# Fitting a nanobody to a bacterial sorting domain

The surface this nanobody covers has two parts: a loop carrying a valine and a leucine, and neighboring strands where aromatic and aliphatic side chains lie beside an arginine and a lysine. It belongs to a secretion system C-terminal sorting domain-containing protein from an Ignavibacteriota bacterium.

Target sequence: MKNLITSVEQIDNIPVDFSLKQNYPNPFNPSTTIEYSIPSRNHVTLKVYDVLGKEVTTLVSDTKPSGNYQVSFDANNLSSGVYFYRIIAGNFQEVRKMILSK

Starting nanobody: QVQLVESGGGLVQAGGSLRLSCAASGRIASDADNGWFRQAPGKEREFVAVVLWMFGYTDYAHSVKGRFTISRDNAKNTVYLQMNSLKPEDTAVYYCAVHDKDDDDDDTDYWGQGTQVTVSS

Computed backbone of the complex, before any changes:
Amino acid sequence: MKNLITSVEQIDNIPVDFSLKQNYPNPFNPSTTIEYSIPSRNHVTLKVYDVLGKEVTTLVSDTKPSGNYQVSFDANNLSSGVYFYRIIAGNFQEVRKMILSK
Amino acid sequence: QVQLVESGGGLVQAGGSLRLSCAASGRIASDADNGWFRQAPGKEREFVAVVLWMFGYTDYAHSVKGRFTISRDNAKNTVYLQMNSLKPEDTAVYYCAVHDKDDDDDDTDYWGQGTQVTVSS
């Protein structure tokens, strides 16, 4: 018996999973781009930390719909060195390293 | 106040091993972050190894990955750096550091005085 719904809508550009990508450029001077993806609506926190884990700045602290995102980080006022960025979105969290080379 | 004292440095031939210790005097939070840094003559201090406890994250400088291991003994309030397959390029003064985040704005970094590591060829 055929039902009345014979097609499946595919929503383009909805990511399958959470992800946090490596920043580019890396090393960077003084600006870099961080990309992340969320497959469903979540509150997203993306923060930058120095090499000992001290918070430097918050890049994202907002509720986002599903999607792929880019955020710019400008480190004009920071010293050369290693920095980390960490995302938290629901149960997903990830940390990556970036290198500021002035 | 916390004071950090590094030990275990010395002269070693290339290919050898050393274990550095960093003993803390005083109280530090059980989830304080720990790091090792080094400074060669005429160069800026550089990152070697870090454990960021709050993130469950451990990382190493590319130049030491696979050769060095950071660890912590909470009972002895001591952080270690095991250095294997040492190279002359590893010659430097090594510093330990602790970042102890408080529940207010008092983020505190503590640094040791350093221990010399010299790797002869």
């Amino acid at each position: 018996m055929k039902n009345l719904i014979t097609s499946v809508e595919q929503i383009d550009n909805i990511p399958v999973d959470f992800s946090l990508k490596q920043n580019y450029p890396n090393p960077f001077n003084p600006s870099t781009t961080i990309e992340y993806s969320i497959p469903s609506r979540n509150h997203v926190t993306l923060k930058v930390y120095d090499v000992l884990g001290k918070e430097v700045t918050t890049l994202v602290s907002d509720t986002k719909p599903s999607g792929n995102y880019q955020v710019s980080f400008d480190a004009n006022n920071l010293s050369s060195g290693v920095y980390f960025y960490r995302i938290i979105a629901g149960n997903f969290q990830e940390v990556r390293k970036m290198i500021l080379s002035k | 106040q916390v004071q950090l004292v590094e030990s275990g440095g010395g002269l070693v031939q290339a290919g050898g091993s050393l274990r550095l210790s960093c003993a803390a005097s005083g109280r530090i939070a059980s989830d304080a972050d720990n790091g090792w840094f080094r400074q060669a003559p005429g160069k800026e201090r550089e990152f070697v190894a870090v454990v960021l406890w709050m993130f469950g994250y451990t990382d190493y400088a590319h130049s030491v990955k696979g050769r060095f291991t950071i660890s912590r003994d909470n009972a002895k309030n001591t952080v270690y750096l095991q250095m294997n397959s040492l190279k002359p390029e590893d010659t430097a003064v090594y510093y330990c550091a602790v970042h102890d985040k408080d529940d207010d704005d008092d983020d505190t970094d503590y640094w040791g005085q350093g221990t010399q590591v010299t790797v002869s060829s």

Every structure and binding verdict here is computed, not measured. Numbering runs sequentially along each chain, without an antibody scheme.

Initially, the binder's framework and CDR3 gather around target Val51 and Leu52, while CDR2 reaches across target Tyr49, Phe84, Arg86, Val95 and Lys97. Both chains have a Leu52, so watch whose is meant. Each mutant is built from and compared with the reference, the best design so far.

## 1. Gly35 to Pro, Phe55 to Leu

Binder Gly35 in CDR1 grazes target Leu52, while Phe55 in CDR2 rests against target Tyr49, Arg86 and Val95. With both mutations, the target is predicted to find the binder a far looser partner. No reliable pose emerges, so contacts cannot say which is responsible.

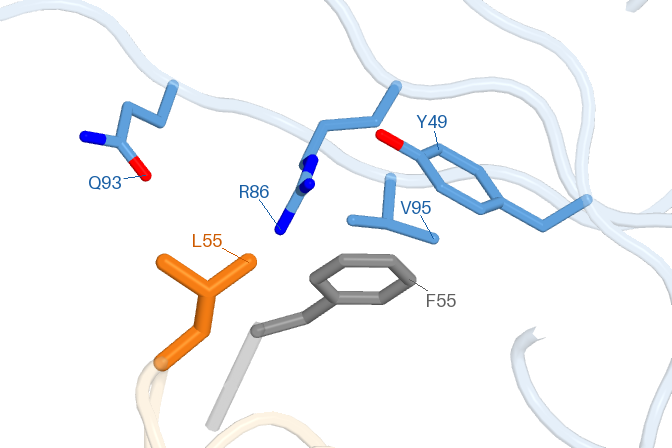
Phe55 to Leu (old side chain gray, new orange) beside target Tyr49, Arg86, Gln93 and Val95 (blue). Each close-up shows one of several predicted models, with close polar atoms joined by dashes; the text counts only contacts that most of the models share.

## 2. Tyr57 to Val

Binder Tyr57 in CDR2 lies against target Phe84 and Val95. The valine variant looks like a better binder in the model and becomes the reference.

Val57 keeps only the Phe84 contact. Binder Val50 shifts from target Phe84 to Val51, and binder Tyr60 loses its backbone hydrogen bond to target Lys97. A smaller side chain may let CDR2 settle more comfortably.

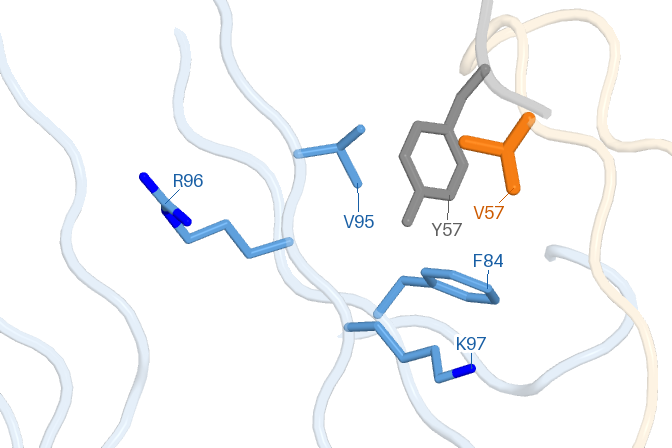
Tyr57 to Val, with target Phe84, Val95, Arg96 and Lys97.

## 3. Asn34 to Met

Binder Asn34 in CDR1 only brushes target Leu52. Methionine is predicted to leave the nanobody about as good a binder, and is not kept. Its contact is equally marginal, suggesting the extra hydrophobic surface goes unused.

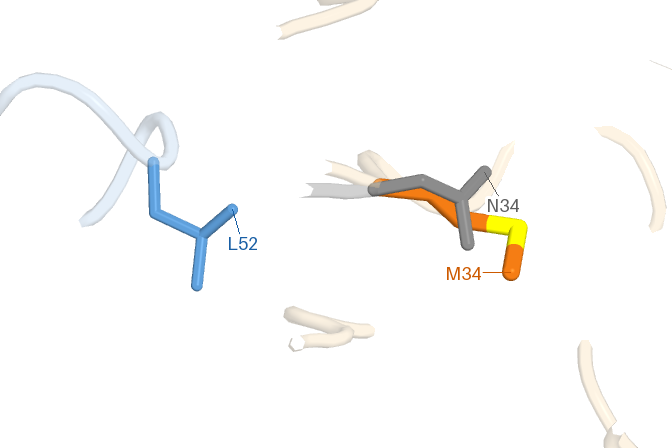
Asn34 to Met, with target Leu52.

## 4. Gly35 to Ser, Val57 to Arg

Binder Gly35 skims target Leu52, and Val57 meets target Phe84. This double mutant is predicted to bind far less favorably than the reference and has no dependable pose. Serine may crowd a tight spot, or arginine may suit the hydrophobic patch poorly.

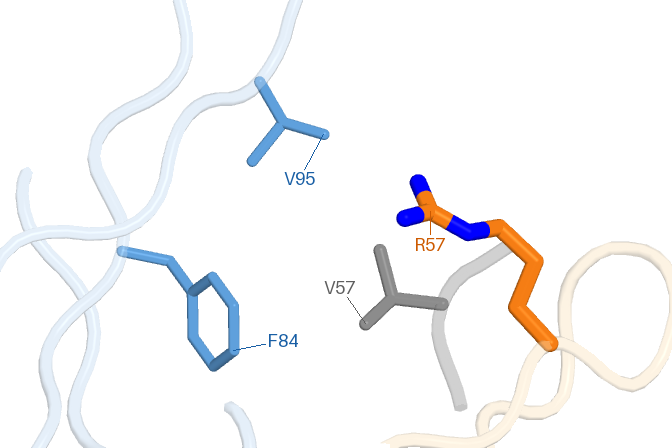
Val57 to Arg, overlaid on the reference pose, with target Phe84 and Val95.

## 5. Phe55 to Ser, Val98 to Leu

Binder Phe55 covers target Tyr49, Arg86 and Val95, while Val98 in CDR3 hardly reaches target Leu52. Together, the mutations produce a large loss in predicted binding. The binder's placement becomes uncertain. Serine plausibly gives up useful packing, but Leu98 could also contribute.

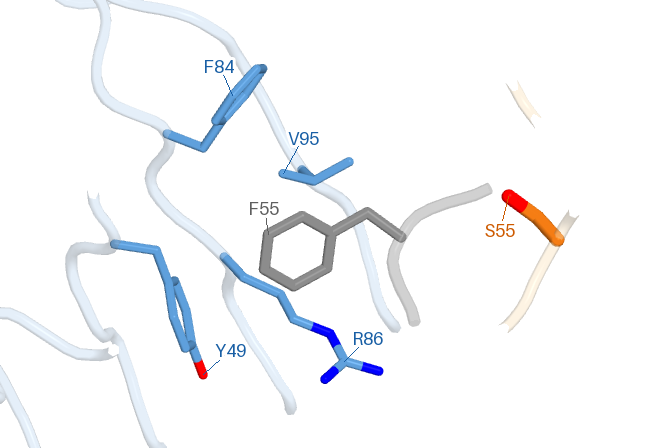
Phe55 to Ser, overlaid on the reference pose, with target Tyr49, Phe84, Arg86 and Val95.

## 6. His99 to Met

Binder His99 in CDR3 touches target Leu52 and Lys54 and hydrogen-bonds to that leucine's backbone. The computed call on methionine is strongly unfavorable. No convincing pose remains, perhaps because methionine reproduces neither the ring's shape nor its polar nitrogens.

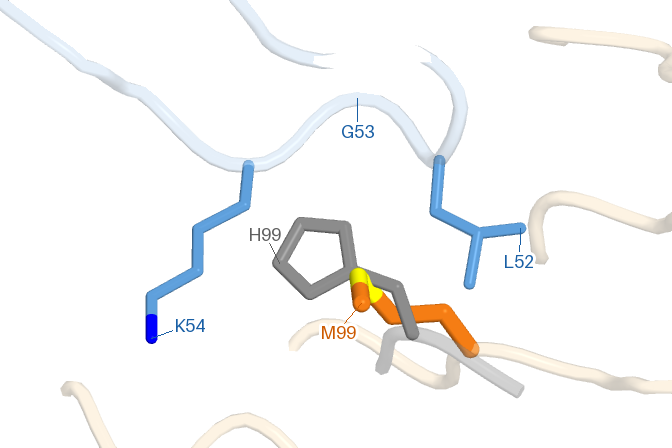
His99 to Met, with target Leu52, Gly53 and Lys54.

## 7. Phe55 to Leu

Binder Phe55, against target Tyr49, Arg86 and Val95, now changes alone. The target is expected to find this mutant a tighter partner, and it becomes the reference.

Leu55 keeps those neighbors and adds target Phe84, while binder Leu52 gains target Val51. A branched side chain may nest better here than a ring. This casts suspicion on Pro35 in mutant 1, although that design also had Tyr57.

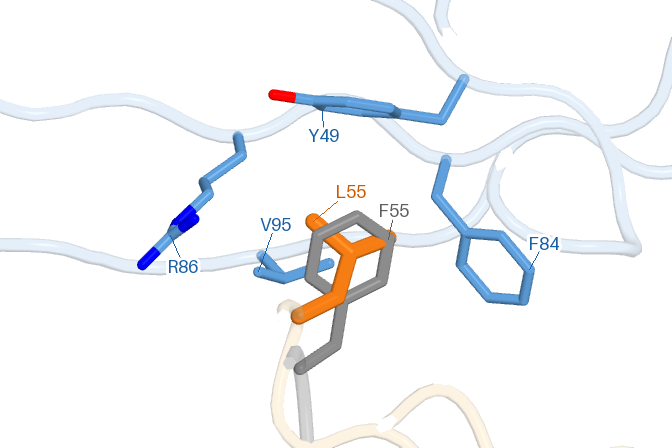
Phe55 to Leu, with target Tyr49, Phe84, Arg86 and Val95.

## 8. Val50 to Thr, Leu52 to Gly

In CDR2, binder Val50 touches target Val51, and binder Leu52 spans target Val51, Leu52, Gly53 and Phe84. The modelled variant looks like a much worse binder and cannot be placed confidently. Removing the leucine probably leaves a cavity, while threonine adds polarity to a hydrophobic contact.

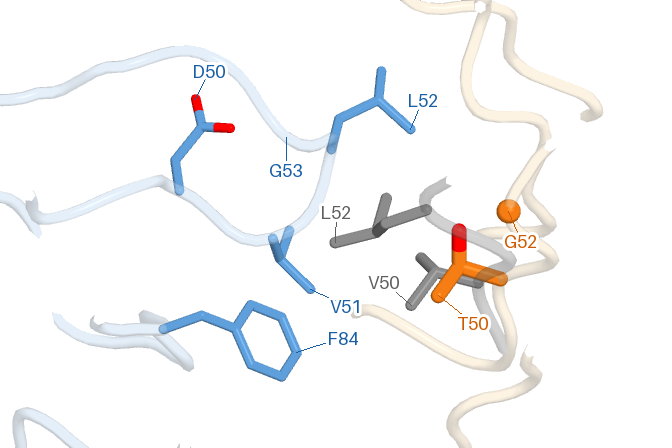
Leu52 to Gly and Val50 to Thr, overlaid on the reference pose, with target Asp50, Val51, Leu52, Gly53 and Phe84.

## 9. Asp33 to Asn, Met54 to Arg

Binder Asp33 in CDR1 grazes target Leu52 and Gly53, and Met54 in CDR2 leans on target Tyr49. The pair leaves the nanobody a stronger predicted binder, and both are carried forward.

Asn33 presses against target Leu52 and hydrogen-bonds to its backbone. Arg54 makes a backbone hydrogen bond to target Arg86, though binder Leu55 loses target Phe84. Either new bond could explain the gain.

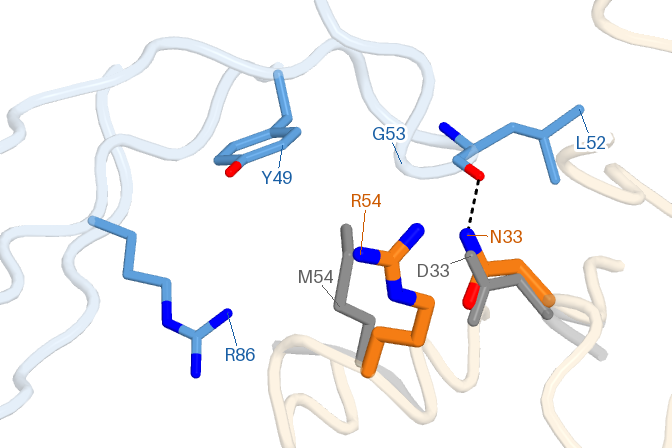
Asp33 to Asn and Met54 to Arg, with target Tyr49, Leu52, Gly53 and Arg86.

## 10. Trp53 to Pro, Asp109 to Glu

Neither binder Trp53 in CDR2 nor Asp109 in CDR3 contacts the target consistently. The mutant is predicted to bind more favorably and becomes the reference.

The longer Glu109 reaches target Leu52, while binder Leu52 loses target Val51. Pro53 has no lasting contact but might stiffen its loop, so the credit stays unassigned.

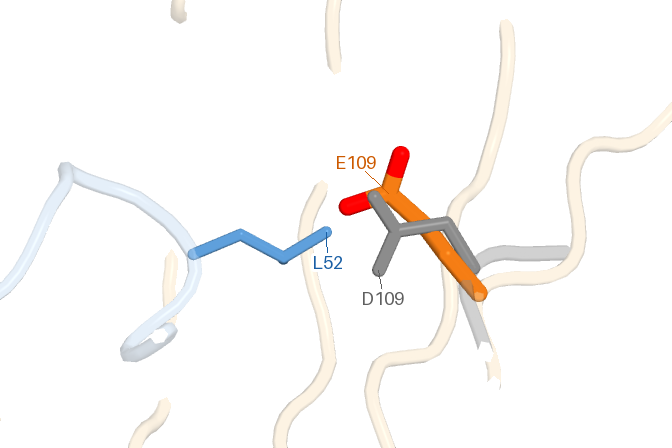
Asp109 to Glu, with target Leu52.

## 11. Ile28 to Leu, Asn34 to Met

In CDR1, binder Ile28 has no regular target contact, and Asn34 brushes target Leu52. Introduced into the reference, the mutations produce essentially no net change in computed binding and are dropped. Both new side chains stay peripheral, which probably explains it.

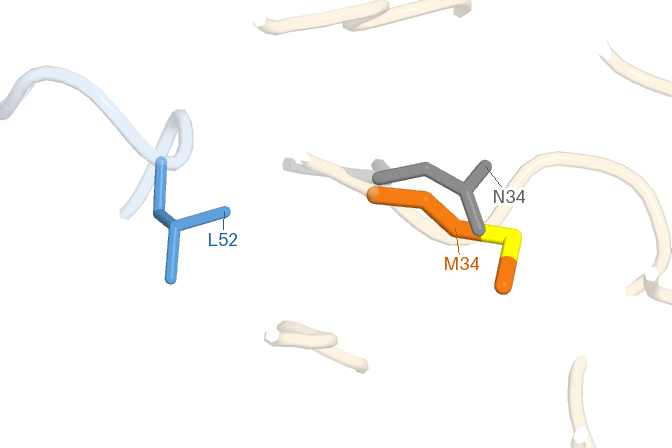
Asn34 to Met, beside target Leu52.

## 12. Leu52 to Arg, Leu55 to Ile

Binder Leu52 sits against target Leu52, Gly53 and Phe84, and Leu55 against target Tyr49 and Arg86. The predicted effect on binding is highly unfavorable.

Arg52 merely skims the surface, Ile55 loses steady contact, and binder Arg54, Val57 and Asp59 each give up an interaction. A long, charged residue in a hydrophobic spot may pry CDR2 away, though isoleucine's share is unknown.

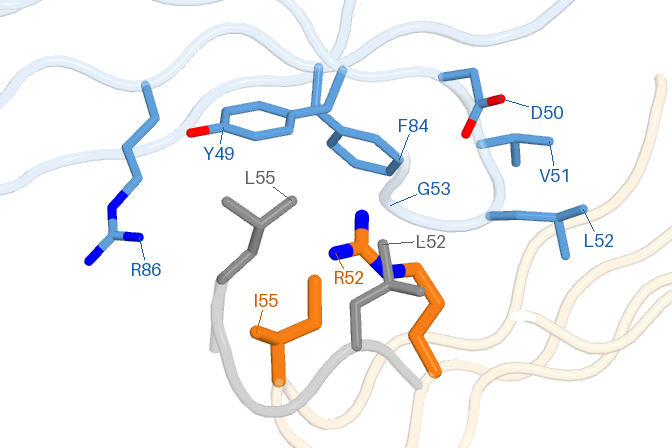
Leu52 to Arg and Leu55 to Ile, with target Tyr49 through Gly53, Phe84 and Arg86.

## 13. Asn34 to Met, Asp100 to Gln

Binder Asn34 lightly touches target Leu52, and Asp100 in CDR3 has no stable target partner. The mutations leave a roughly equal binder in the model, so the reference stands. Neither adds a contact, and a salt bridge from binder Lys101 to target Glu55 disappears at little apparent cost.

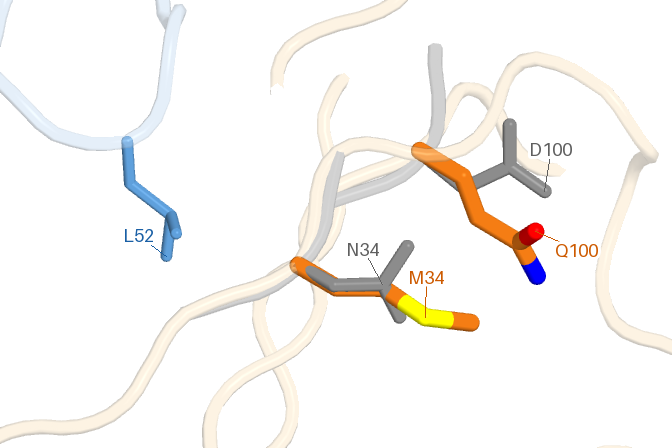
Asn34 to Met and Asp100 to Gln, with target Leu52.

## 14. Asn33 to Thr

Binder Asn33 hydrogen-bonds to the backbone of target Leu52. The threonine variant is predicted to bind less favorably than the reference.

Thr33 keeps the bond, but binder Leu52 loses target Gly53 and the Lys101 bridge goes. Each loss also occurs in a neutral mutant, so the contacts leave this result unexplained.

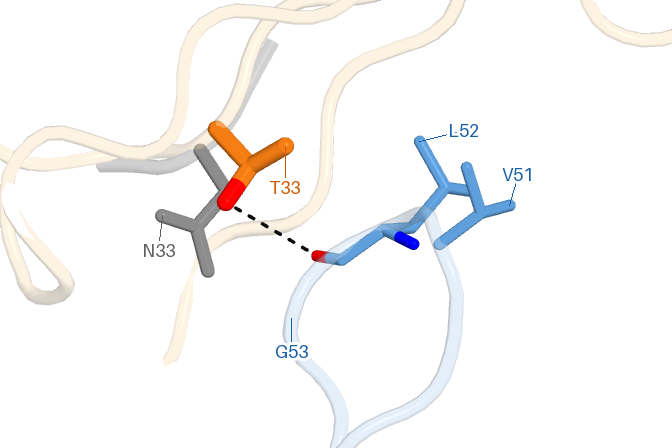
Asn33 to Thr, with target Val51, Leu52 and Gly53.

## 15. Leu52 to Phe

Binder Leu52 lies between target Leu52, Gly53 and Phe84. Phenylalanine produces a large loss in modelled binding.

The ring keeps these partners and adds target Val51, and new hydrogen bonds appear elsewhere. However, binder Val50 and Ala97 lose their packing against the target loop, and Arg54 its bond to target Arg86. The extra bulk seems to displace its neighbors.

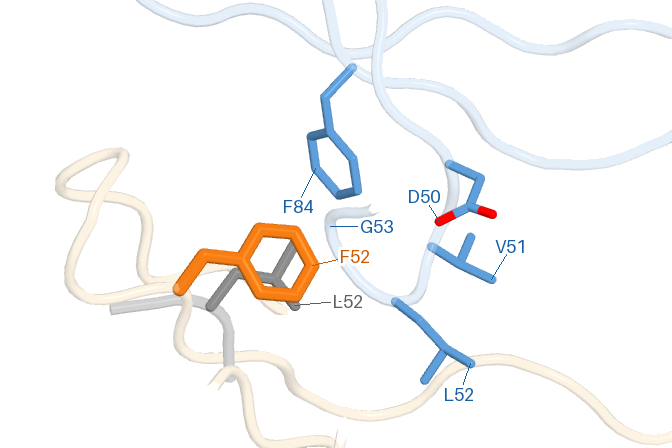
Leu52 to Phe, with target Asp50, Val51, Leu52, Gly53 and Phe84.

## 16. Val57 to Pro, Asp107 to Glu

Binder Val57 now contacts target Phe84 and Val95, while Asp107 in CDR3 meets target Lys54. The computed verdict on the pair is unfavorable.

Pro57 retains valine's partners, but Glu107 only grazes target Lys54 and Glu55, and the binder's Lys101 bridge is lost. Looser CDR3 contact or backbone strain from proline could be responsible.

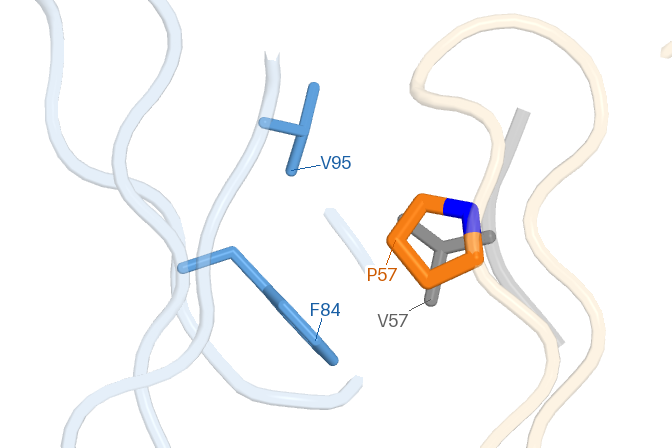
Val57 to Pro, with target Phe84 and Val95.

## 17. Leu52 to Asn

Binder Leu52 nestles against target Leu52, Gly53 and Phe84. With asparagine there, the target is predicted to find the nanobody a looser partner.

Asn52 trades that packing for a hydrogen bond to the backbone of target Val51. Binder Asp107 gains a salt bridge to target Lys54 as Lys101 loses its own. Polar contacts apparently cannot fully replace leucine's hydrophobic fit.

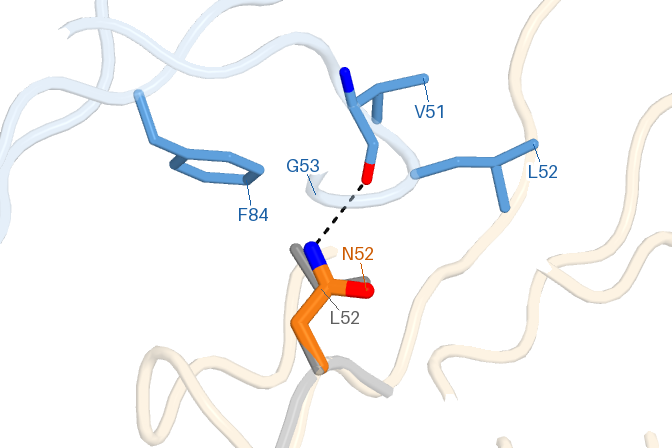
Leu52 to Asn, with target Val51, Leu52, Gly53 and Phe84.

## 18. Asp59 to Glu

Binder Asp59 in CDR2 touches target Phe84 and forms a salt bridge with target Lys97. The modelled variant looks neither clearly better nor worse, and is not kept. Glu59 preserves both interactions, suggesting that either acid can reach the lysine.

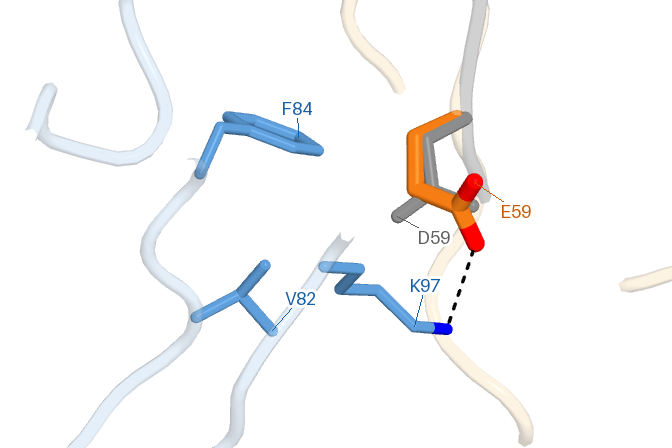
Asp59 to Glu, with target Val82, Phe84 and Lys97.

## 19. Asn34 to Asp, Leu55 to Ala

Binder Asn34 skims target Leu52, and Leu55 rests on target Tyr49 and Arg86. The mutations leave a far weaker predicted binder.

Asp34 stays marginal, and Ala55 only brushes target Arg86 and Val95. Lost packing is a plausible cause, although the added charge may also matter.

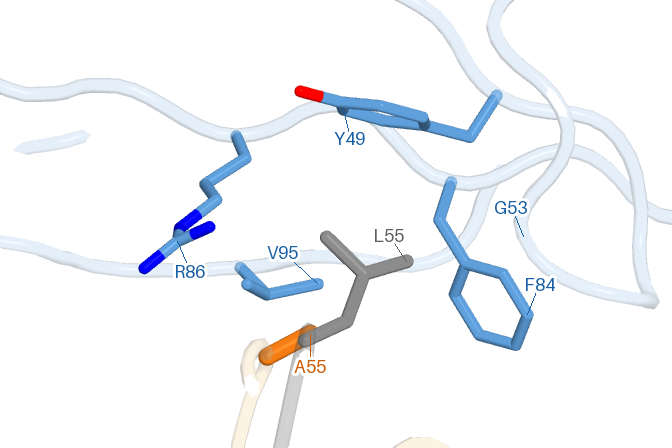
Leu55 to Ala, with target Tyr49, Gly53, Phe84, Arg86 and Val95.

## What this target wants

The best design is mutant 10, predicted to bind far better than the start, with a confidently modelled interface. It carries Asp33 to Asn, Trp53 to Pro, Met54 to Arg, Phe55 to Leu, Tyr57 to Val and Asp109 to Glu.

Final sequence: QVQLVESGGGLVQAGGSLRLSCAASGRIASDANNGWFRQAPGKEREFVAVVLPRLGVTDYAHSVKGRFTISRDNAKNTVYLQMNSLKPEDTAVYYCAVHDKDDDDDDTEYWGQGTQVTVSS

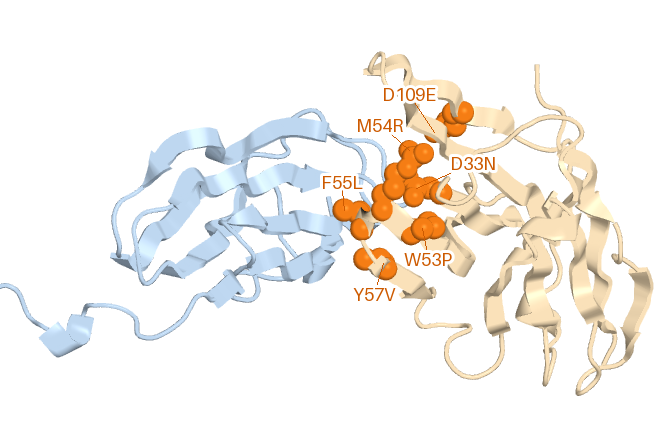
The final complex, with the target pale blue, the binder pale orange and the mutated side chains as orange spheres.

The predictions favor a binder that surrounds the target's Val51 and Leu52. Binder Phe37, Phe47, Val50 and Ala97 supply hydrophobic contact, joined by His99, Glu109 and a hydrogen bond from Asn33 to the target backbone. Between that loop and target Phe84, binder position 52 does best with leucine.

Over the strands, they favor compact aliphatic side chains, leucine at binder position 55 and valine at 57, along with an acid at 59 facing target Lys97.

They disfavor aromatic bulk or polarity at binder position 52, methionine at 99 and threonine at 33. Replacing Gly35 or shrinking position 55 to alanine or serine also looks risky, though that evidence comes only from double mutants.